The target surface covered here is one face of a domain from the SMP-30/gluconolactonase family in the rotifer *Rotaria*, a fold known as a beta-propeller. Loops, strand ends and short helical turns from well-separated parts of the chain meet on this face. Exposed aromatic rings sit among amide and hydroxyl groups, with several lysines and arginines toward one side and a few acidic residues elsewhere. Every structure and every effect described below is computed, not measured, so experiments could turn out differently.

Target sequence: MMIFFFFSLIAVIPNIPANARWTPNGVTVAGGHGQGNATNQFSNPLDLFVDDDQTMVIADYWNHRIIQWKMGDMNGQVVAGGTGQGNRLNQLSFPSNVLIDKETDSLLICDQGNQRVLRWSRRSGTIQGEILFDNMDCYGLAMDDQRYLYISDTHKDEVRRYQIGDKKGILVAGGNGKGDGLNQLNEPTYIFVDQQQTVYVSDKRNHRVMKWNQGAKDGIVVAGGQDKGNALTQLSYPNGLFIDTLGTLYVADSGNHRVMYWLKGAKQGTVIVGENGKGERTNHLNAPDGLSFDRHGNLYIADYWNHRVQRFSIK

The binder is a 64-residue minibinder with three strands followed by helix. The first design tried is:

Starting design: MYRVFIRLDNDELEIPVKLWDEDGKQHVSRYIFEIDEDEDLDDDELDELAEAAVAEAIEEWEKQ

Co-folded model of the target and the binder:
């Protein structure tokens, strides 16, 4: 008898030392051939997920498709959508987030423009998705090791946790009206959930990253929250998130065109990349959005206005 | 019928507009406004820009 347990839906989280540094110049690992819809191009890639073999799945937002890109390939492969923008089950509209669910060998997609979350099988020959949830202004997705799905809603300014197969979610963050109070959110985007079911959320228009401990009524500011700005204590429109095994927070500080980390309990962040303003050089970013790490601690970032995915190697 | 999405970066406001009619035919377009990096637009200002973007998208779609 062969039993695979796994947390097979969870990529291996790297052990990143507290004093880690990354190369200041990235390598383009996907896209980077101008804006377009060819299989080696993107149009405003918003989010990505990096699998354990460094295969990427990328939300190609303005092409209304998900691209899978294997490391070293010259082109990606359309694995969801890409048949024209629309609301049919074979179409997407502005996909904002994508995860791989290894247990079902499927993609989980926030199909933002259609107000739905889809499951889309990765089996060869799959031509359409399956609606898991609808009637929501989704942006970000996260799954925990108990297979709960967390979904941010940018209109309701909340994060809810769902069991797949059940229509009713449980409020886990925000949901107390739009605002900057500790129990409120303003346009929550990206979500990360740790093994204790602590919810981290990019509270984009409040220029802060918040965490909610399981069952908490109020969140705790863990980065930013010192008004919009570019000081090391500040964020501007934060998006992509990741928390490592030490509790270090990594955030795409999209409005400042940089990626930062914040050590657990720190009052300010440290810039990883993008220190010199926006641009298209290999040490610049332009509105970086989704981010992910591979098992070796290398950073991958969706470089939204540069139509590329950049990898920054850990030193 | 329409939906707008607002994507706000520090110095750019991107407004994707999605329109659809009763038959389900759809149109999407994008409007980009540069904003002063020292500005933080309030909800009323964002709504005015979104309404302008929608009006422009409707005109573009009607010409097709």
């Amino acid at each position: 008898m062969m039993i695979f347990f796994f947390f097979s839906l969870i990529a291996v989280i790297p052990n990143i030392p507290a004093n880690a540094r990354w190369t200041p110049n990235g390598v383009t690992v996907a896209g980077g051939h101008g804006q377009g819809n060819a299989t080696n191009q993107f149009s405003n890639p918003l989010d990505l997920f990096v699998d354990d073999d460094q295969t990427m799945v990328i939300a190609d937002y303005w092409n209304h498709r998900i691209i899978q890109w294997k490391m070293g390939d010259m082109n990606g492969q359309v694995v969801a959508g890409g048949t024209g923008q629309g609301n049919r089950l074979n179409q997407l509209s502005f996909p904002s987030n994508v995860l791989i669910d290894k247990e079902t060998d499927s993609l989980l997609i926030c199909d933002q423009g259609n107000q739905r979350v889809l499951r889309w099988s990765r089996r060869s020959g799959t031509i359409q998705g399956e609606i898991l949830f609808d009637n929501m202004d989704c942006y970000g997705l996260a799954m925990d090791d108990q297979r709960y799905l967390y979904i941010s809603d940018t209109h309701k300014d909340e994060v809810r946790r769902y069991q797949i197969g059940d229509k009713k979610g449980i409020l886990v963050a925000g949901g107390n009206g739009k605002g900057d109070g500790l129990n409120q959110l303003n346009e929550p985007t990206y979500i990360f959930v740790d093994q204790q079911q602590t919810v981290y959320v990019s509270d984009k228009r409040n220029h802060r990253v918040m965490k909610w401990n399981q069952g908490a009524k109020d969140g705790i500011v863990v980065a930013g929250g010192q008004d919009k700005g570019n000081a090391l204590t500040q964020l501007s429109y934060p998006n992509g998130l990741f928390i490592d095994t030490l509790g270090t927070l990594y955030v795409a500080d999209s409005g400042n065109h940089r990626v930062m980390y914040w050590l657990k309990g720190a009052k300010q962040g440290t810039v990883i990349v993008g220190e010199n303003g926006k641009g298209e050089r290999t040490n610049h970013l332009n509105a970086p959005d989704g981010l992910s790490f591979d098992r070796h601690g290398n950073l991958y970032i969706a470089d939204y206005w540069n139509h590329r995915v950049q990898r920054f190697s850990i030193k | 019928m329409y939906r707008v999405f607002i994507r706000l970066d520090n110095d750019e406001l991107e407004i994707p507009v999605k329109l659809w009619d009763e038959d389900g035919k759809q149109h999407v377009s994008r409007y980009i406004f540069e904003i002063d990096e020292d500005e933080d637009l309030d909800d009323d200002e964002l709504d005015e820009l979104a309404e302008a973007a929608v009006a422009e998208a409707i005109e573009e779609w009607e010409k097709q």

In its modelled complex, the three strands supply most of the contacts. On strand 1, binder Arg3 and Arg7 form salt bridges with target Asp137 and Asp289, and binder Phe5 lies against target Phe94. On strand 2, binder Glu14 hydrogen-bonds to target Trp62 and Tyr304, while binder Lys18 reaches a polar patch around target Gln85, Ser93 and Asn114. On strand 3, binder Arg30 hydrogen-bonds to target Asn44 and rests on target Trp62. At the start of the helix, binder Asp43 pairs with target Arg205. This design is the first "best design so far", and each mutant is compared with whichever design holds that place.

## Mutant 1: P16V and R30I

Two neighboring strand positions change together, and the predicted effect is negative. In the starting design, binder Pro16 packs against target Trp62 and Phe94, and binder Arg30 hydrogen-bonds to target Asn44 while lying on Trp62. The model gives no reliable placement for either new side chain, so their contacts cannot be read. Isoleucine cannot make the side-chain hydrogen bond that arginine makes, which may contribute, but the two swaps are not separated. The starting design stays the best so far.

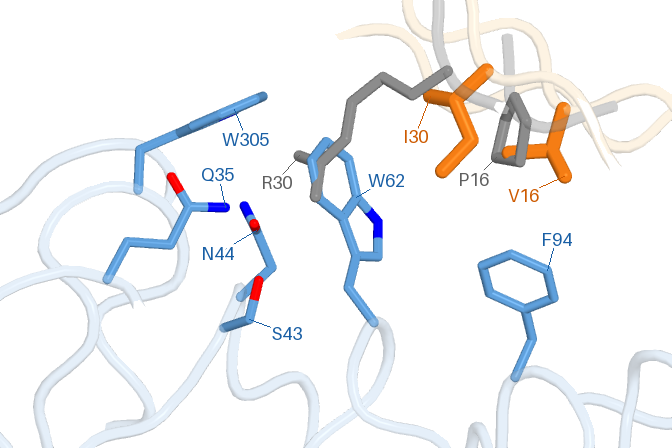
Close-up of P16V and R30I, old side chains gray and new ones orange, with target residues Asn44, Trp62, Phe94 and Trp305 among those in blue. In every panel, a dashed line is a polar contact in that particular model; the text goes by what most predictions agree on, which may be fewer bonds.

## Mutant 2: D9F

This single swap on strand 1 has a positive predicted effect. Binder Asp9 makes only marginal contact with the target, near Tyr237, Ser254, Ala287 and Trp305. Phe9 instead packs on target Ala287, Tyr304 and Trp305. A likely reason is that an apolar aromatic ring suits this largely aromatic patch better than a charged carboxylate. Elsewhere, binder Asp43 adds a salt bridge with target Lys178. D9F is carried forward as the best design so far.

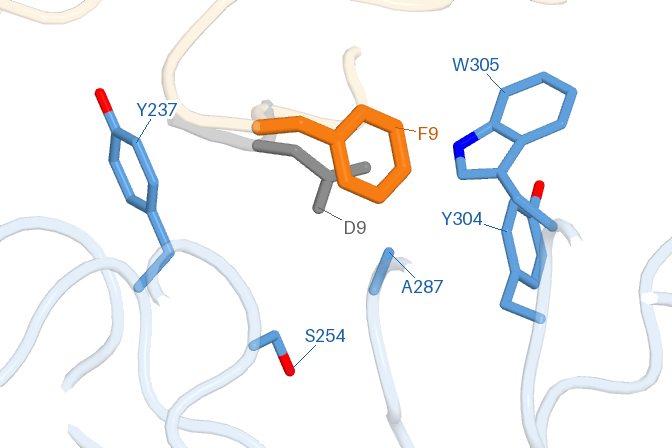
Close-up of D9F, with target residues Ala287, Tyr304 and Trp305 drawn alongside Tyr237 and Ser254.

## Mutant 3: R3H and Q26L

With these two swaps, on strands 1 and 3, the predicted effect is strongly negative. Binder Arg3 forms a salt bridge with target Asp137, packs on Gln115 and hydrogen-bonds to the backbone of Gln112. Binder Gln26 hydrogen-bonds to target Gln85. Neither replacement is placed with confidence. Histidine is shorter than arginine and often uncharged, and leucine has no polar group in its side chain, so lost polar contacts are a plausible cause. How the loss divides between the two is unknown. The D9F design remains the best so far.

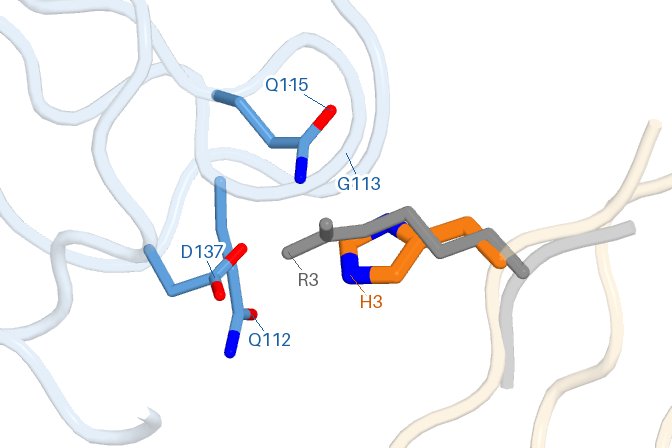
Close-up of R3H, with target residues Gln112, Gly113, Gln115 and Asp137.

## Mutant 4: L8N and D43Y

Here a strand 1 residue and a helix residue change, and the predicted effect is negative. Binder Leu8 packs on target Arg205 and Tyr237; Asn8 keeps only Tyr237. Binder Asp43 has salt bridges with target Lys178 and Arg205, whereas Tyr43 hydrogen-bonds to Lys178 and Asn186 and no longer engages Arg205. Removing a negative charge that faces two positive ones may be part of the cost, though L8N could share the blame. The best design so far is unchanged.

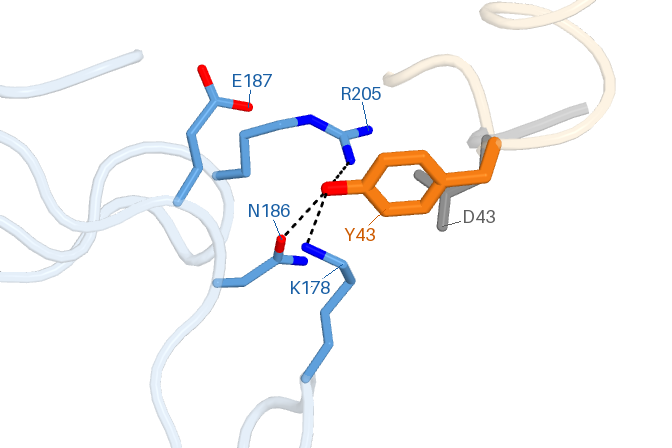
Close-up of D43Y, with target residues Lys178, Asn186, Glu187 and Arg205.

## Mutant 5: K18F

Changing this strand 2 residue alone gives a negative predicted effect. Binder Lys18 hydrogen-bonds to target Gln85, Ser93 and Asn114 and to the backbone of Gly113. Phe18 gives all of that up and packs on target Phe94. Away from the swap, the salt bridge between binder Asp43 and target Lys178 also disappears. The bulk of the phenyl ring may suit this spot poorly, but the contacts do not settle the question. The D9F design is kept.

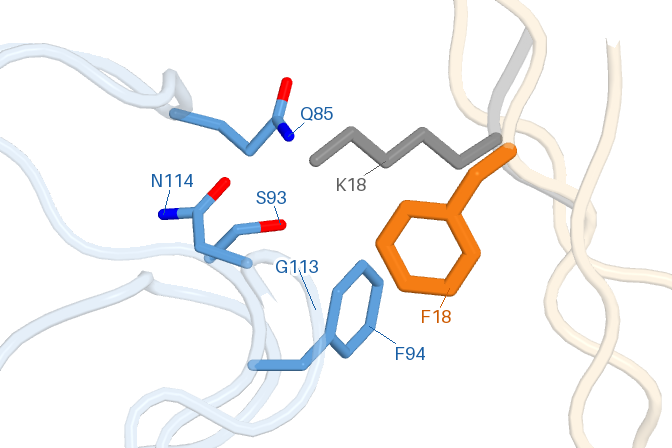
Close-up of K18F, with target residues Gln85, Ser93, Phe94, Gly113 and Asn114.

## Mutant 6: I15V

For this trim of one methylene group on strand 2, the predicted effect is neutral. Neither binder Ile15 nor Val15 has a steady contact with the target, which fits the result. Binder Ile32 does lose its packing on target Trp305, with no visible penalty. The swap is not carried forward.

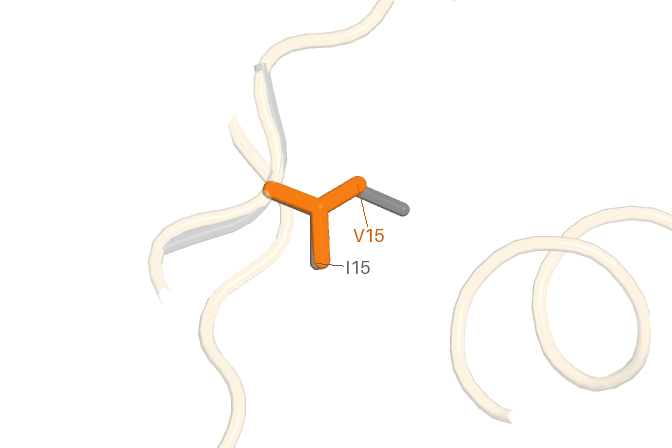
Close-up of I15V, where no target residue is near enough to be drawn.

## Mutant 7: R30K

A swap that keeps the positive charge on strand 3 still has a negative predicted effect. Binder Arg30 hydrogen-bonds to target Asn44 and packs on Trp62; Lys30 keeps the packing but not the hydrogen bond. This suggests that charge alone is not enough here and that the contact with Asn44 matters. Binder Arg3 and Asp43 also lose one polar contact each, so the change is not purely local. D9F remains the best design so far.

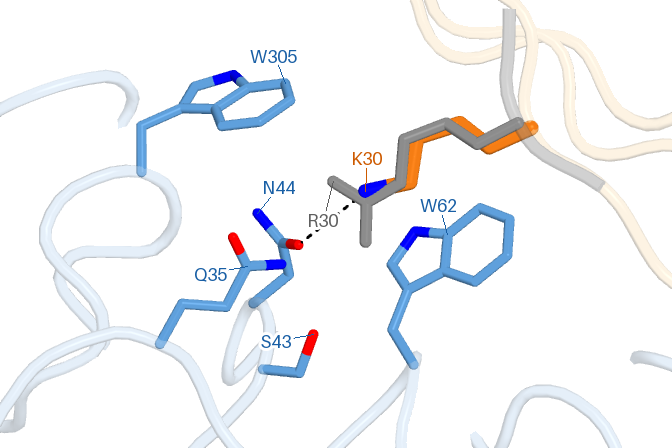
Close-up of R30K, with target residues Gln35, Ser43, Asn44, Trp62 and Trp305.

## Mutant 8: K18L, S29A and E39R

Three swaps arrive together, on strand 2, strand 3 and a loop, and the predicted effect is positive. Binder Lys18 gives up its hydrogen bonds to target Gln85, Ser93, Asn114 and the Gly113 backbone, while Leu18 packs on target Phe94 and Gly113. Position 29 touches target Trp62 only marginally before and after. Position 39 keeps its hydrogen bond to target Lys228, which comes from the binder's backbone and so survives the change of side chain. A compact apolar side chain beside Phe94 is a reasonable explanation, but no mutant isolates it from the other two swaps. All three are carried forward in the new best design so far.

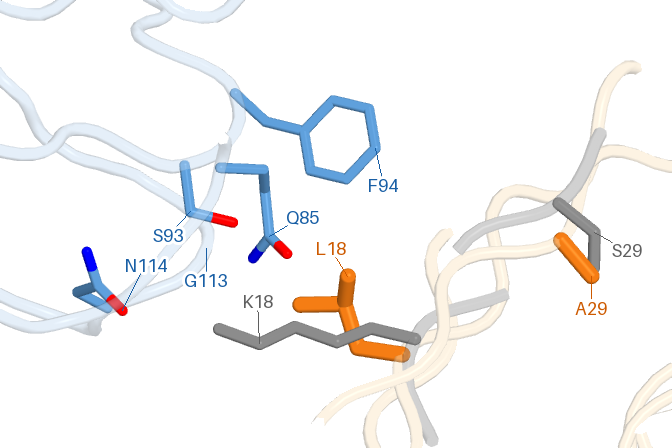
Close-up of K18L and S29A, with target residues Gln85, Ser93, Phe94, Gly113 and Asn114.

## Mutant 9: V28S and D42T

On strand 3 and in the loop before the helix, this pair of swaps has a positive predicted effect. Binder Val28 packs on target Trp62, Gln85 and Phe94. Ser28 retains Phe94 and hydrogen-bonds to Gln85. Binder Asp42 barely meets target Arg205, and Thr42 has no steady contact. The hydroxyl of serine may suit the polar side of this patch, although D42T cannot be excluded as a contributor. Nearby, binder Asn10 gains a hydrogen bond to target Asn256. Both swaps join the new best design so far.

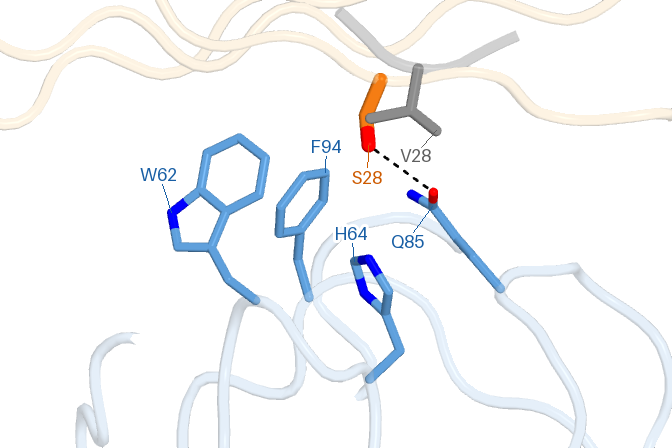
Close-up of V28S, with target residues Trp62, His64, Gln85 and Phe94.

## Mutant 10: E14R, P16S and D40E

Two strand 2 swaps and one loop swap together give a strongly negative predicted effect. Binder Glu14 hydrogen-bonds to target Trp62 and Tyr304 and packs on Tyr304 and Trp305; Arg14 keeps only the packing on Trp305. Ser16 loses Pro16's contact with target Phe94. Glu40 still hydrogen-bonds to target His207 but not to Tyr237, and it gains a salt bridge with Lys228. The lost hydrogen bonds at position 14 are the clearest change, yet the swaps are not separated. The best design so far stands.

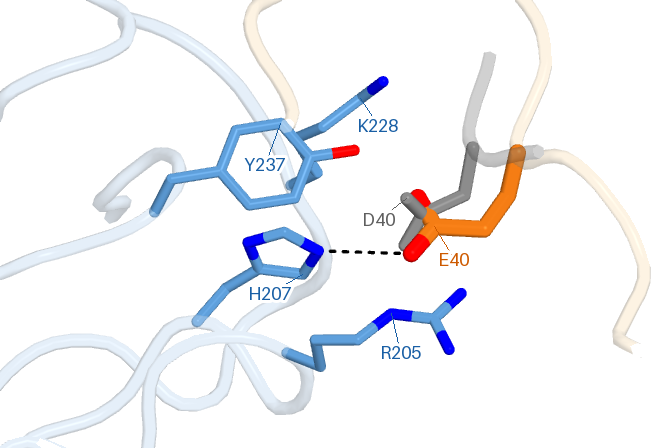
Close-up of D40E in this triple mutant, with target residues Arg205, His207, Lys228 and Tyr237.

## Mutant 11: H27F and D40E

The predicted effect is neutral for this pair, on strand 3 and in a loop. Position 27 makes only slight contact with target Gln85 whether it is histidine or phenylalanine. Glu40 keeps Asp40's packing and hydrogen bond at target His207 but loses the hydrogen bond to Tyr237. That loss appears affordable, unless H27F offsets it. Neither swap is carried forward.

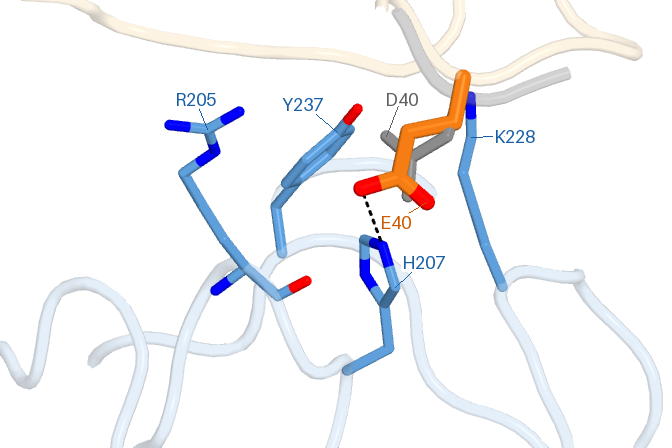
Close-up of D40E as paired with H27F, with target residues Arg205, His207, Lys228 and Tyr237.

## Mutant 12: L8H, E14R and D40E

For this combination, the predicted effect is negative, and by a large margin. His8 keeps Leu8's packing on target Arg205 and Tyr237. Arg14 again loses the hydrogen bonds to target Trp62 and Tyr304, and Glu40 loses the one to Tyr237. Because D40E sits in a neutral pair above, E14R or L8H is the likelier source of the harm, but this remains an inference. The best design so far does not change.

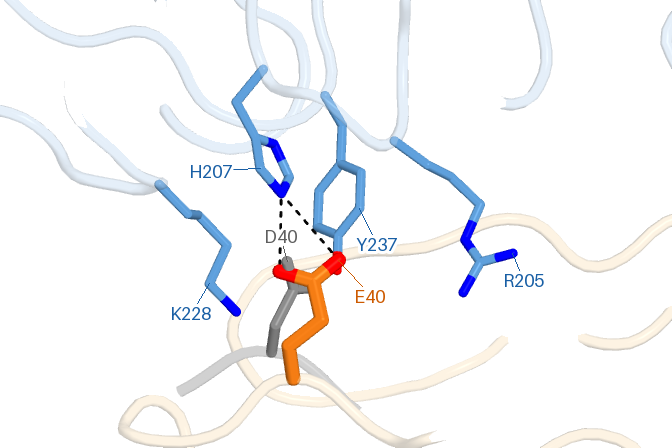
Close-up of D40E alongside L8H and E14R, with target residues Arg205, His207, Lys228 and Tyr237.

## Mutant 13: E37P

A proline in this loop leaves the predicted effect neutral. Binder Glu37 only grazes target Lys228, and Pro37 does the same. With so little contact to lose, a flat result is unsurprising. The swap is left out.

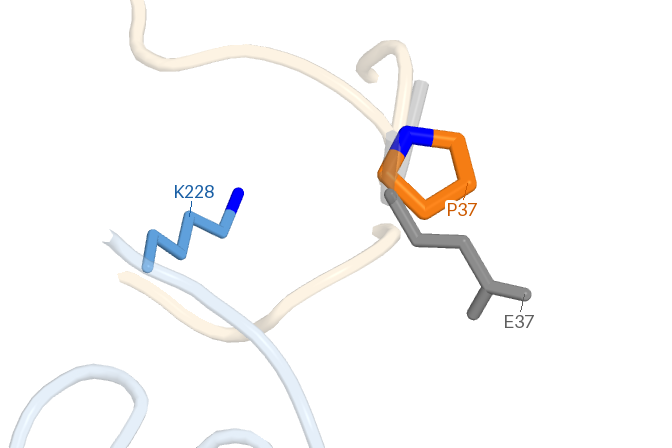
Close-up of E37P, with target residue Lys228.

## Mutant 14: F9R and R30L

These swaps on strands 1 and 3 have a negative predicted effect. Binder Phe9 packs on target Ala287, Tyr304 and Trp305; Arg9 loses Tyr304. Leu30 keeps Arg30's packing on target Trp62 and Trp305 but not the hydrogen bond to Asn44. Placing a charge in the aromatic patch and removing a polar contact could both hurt, and their shares are unknown. The best design so far is retained.

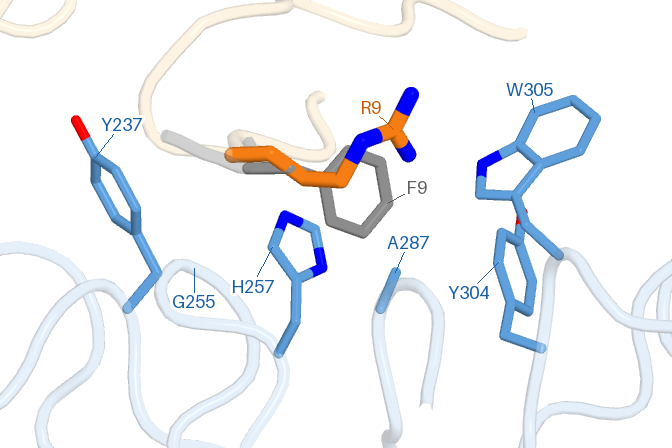
Close-up of F9R, with target residues Ala287, Tyr304 and Trp305 among those drawn.

## Mutant 15: N10Y and G24Q

In this pair, from a loop and strand 3, the predicted effect is negative. Binder Asn10 hydrogen-bonds to target Ser236 and Asn256 and to the backbone of Gly255. Tyr10 loses those side-chain contacts and packs on target Lys228 and Gly229, with backbone hydrogen bonds to Lys228 and Gly255. Gln24 gains a hydrogen bond to target Asn87, which evidently does not compensate. The small amide of asparagine probably suits this polar spot better than a large ring. Neither swap is kept.

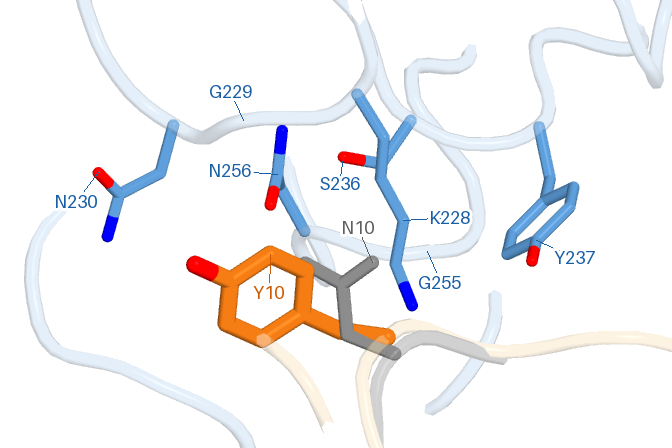
Close-up of N10Y, with target residues Lys228, Gly229, Ser236, Gly255 and Asn256 among those drawn.

## Mutant 16: E14Q and R30A

The predicted effect is strongly negative when these strand 2 and strand 3 residues change together. Gln14 keeps Glu14's hydrogen bond to target Tyr304 but loses the one to Trp62. Ala30 keeps some packing on target Trp62 and loses both Asn44 and Trp305. Alanine is simply too short to replace arginine's reach, though the loss of charge at position 14 may matter as well. The best design so far holds its place.

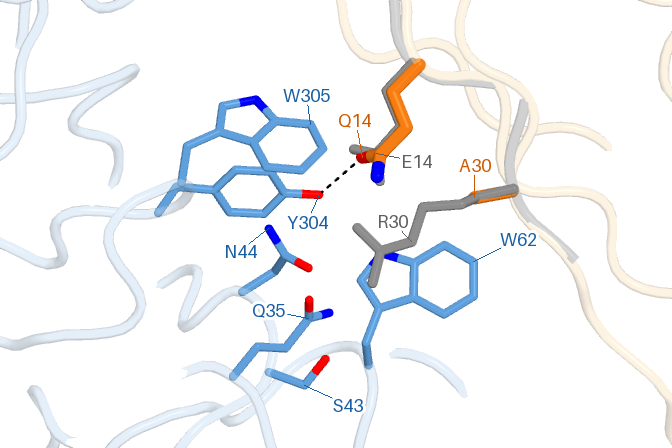
Close-up of E14Q and R30A, with target residues Asn44, Trp62, Tyr304 and Trp305 among those drawn.

## Mutant 17: F9Y and L18F

This pair, on strands 1 and 2, has a strongly negative predicted effect. Tyr9 packs on the same target residues as Phe9: Ala287, Tyr304 and Trp305. Phe18 touches more of the target than Leu18, adding Gln85 and Ser93, yet binder Gln26 loses its hydrogen bonds to target Ser93 and Asn114. The larger ring at position 18 may displace Gln26, but the contacts do not reveal what F9Y contributes. The pair is not carried forward.

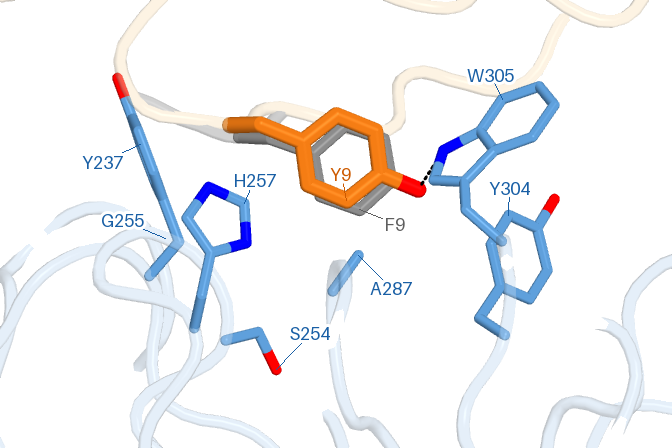
Close-up of F9Y, with target residues Ala287, Tyr304 and Trp305 among those drawn.

## The overall best design

The overall best is the design from mutant 9, which combines D9F, K18L, S29A, E39R, V28S and D42T. Against the starting design, its predicted effect is positive and large.

Final design: MYRVFIRLFNDELEIPVLLWDEDGKQHSARYIFEIDEDRDLTDDELDELAEAAVAEAIEEWEKQ

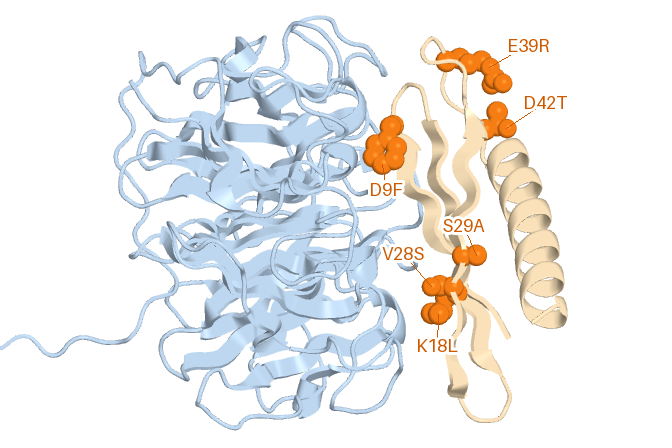
The whole final complex, target pale blue and binder pale orange, with the side chains that differ from the starting design as orange spheres.

## What this target wants from a binder

The predictions favor a binder whose three strands match the mixed character of this face. Position 9 wants an apolar aromatic: phenylalanine helps on its own against target Tyr304 and Trp305, while arginine and tyrosine appear only in losing pairs. Position 30 wants arginine, which combines packing on target Trp62 with a hydrogen bond to Asn44. Lysine alone falls short, and isoleucine, leucine and alanine all occur in pairs that do worse.

Position 14 favors glutamate beside target Trp62 and Tyr304; arginine and glutamine feature only in strongly negative combinations. Arginine at 3, asparagine at 10 and aspartate at 43 also look worth keeping for their polar or charged contacts, as do leucine at 8 and proline at 16 for their packing, but each was tested only alongside other swaps. Near target Phe94, leucine at 18 and serine at 28 belong to successful groups, without proof that either is the cause. Phenylalanine at 18 is best avoided, since it does worse even alone.

Positions 15 and 37 tolerate the single swaps tried, and 27 and 40 tolerate theirs as a pair, so they offer little to gain here. The broader caution is that added contact is not enough: a larger side chain can touch more of the target and still belong to a worse design.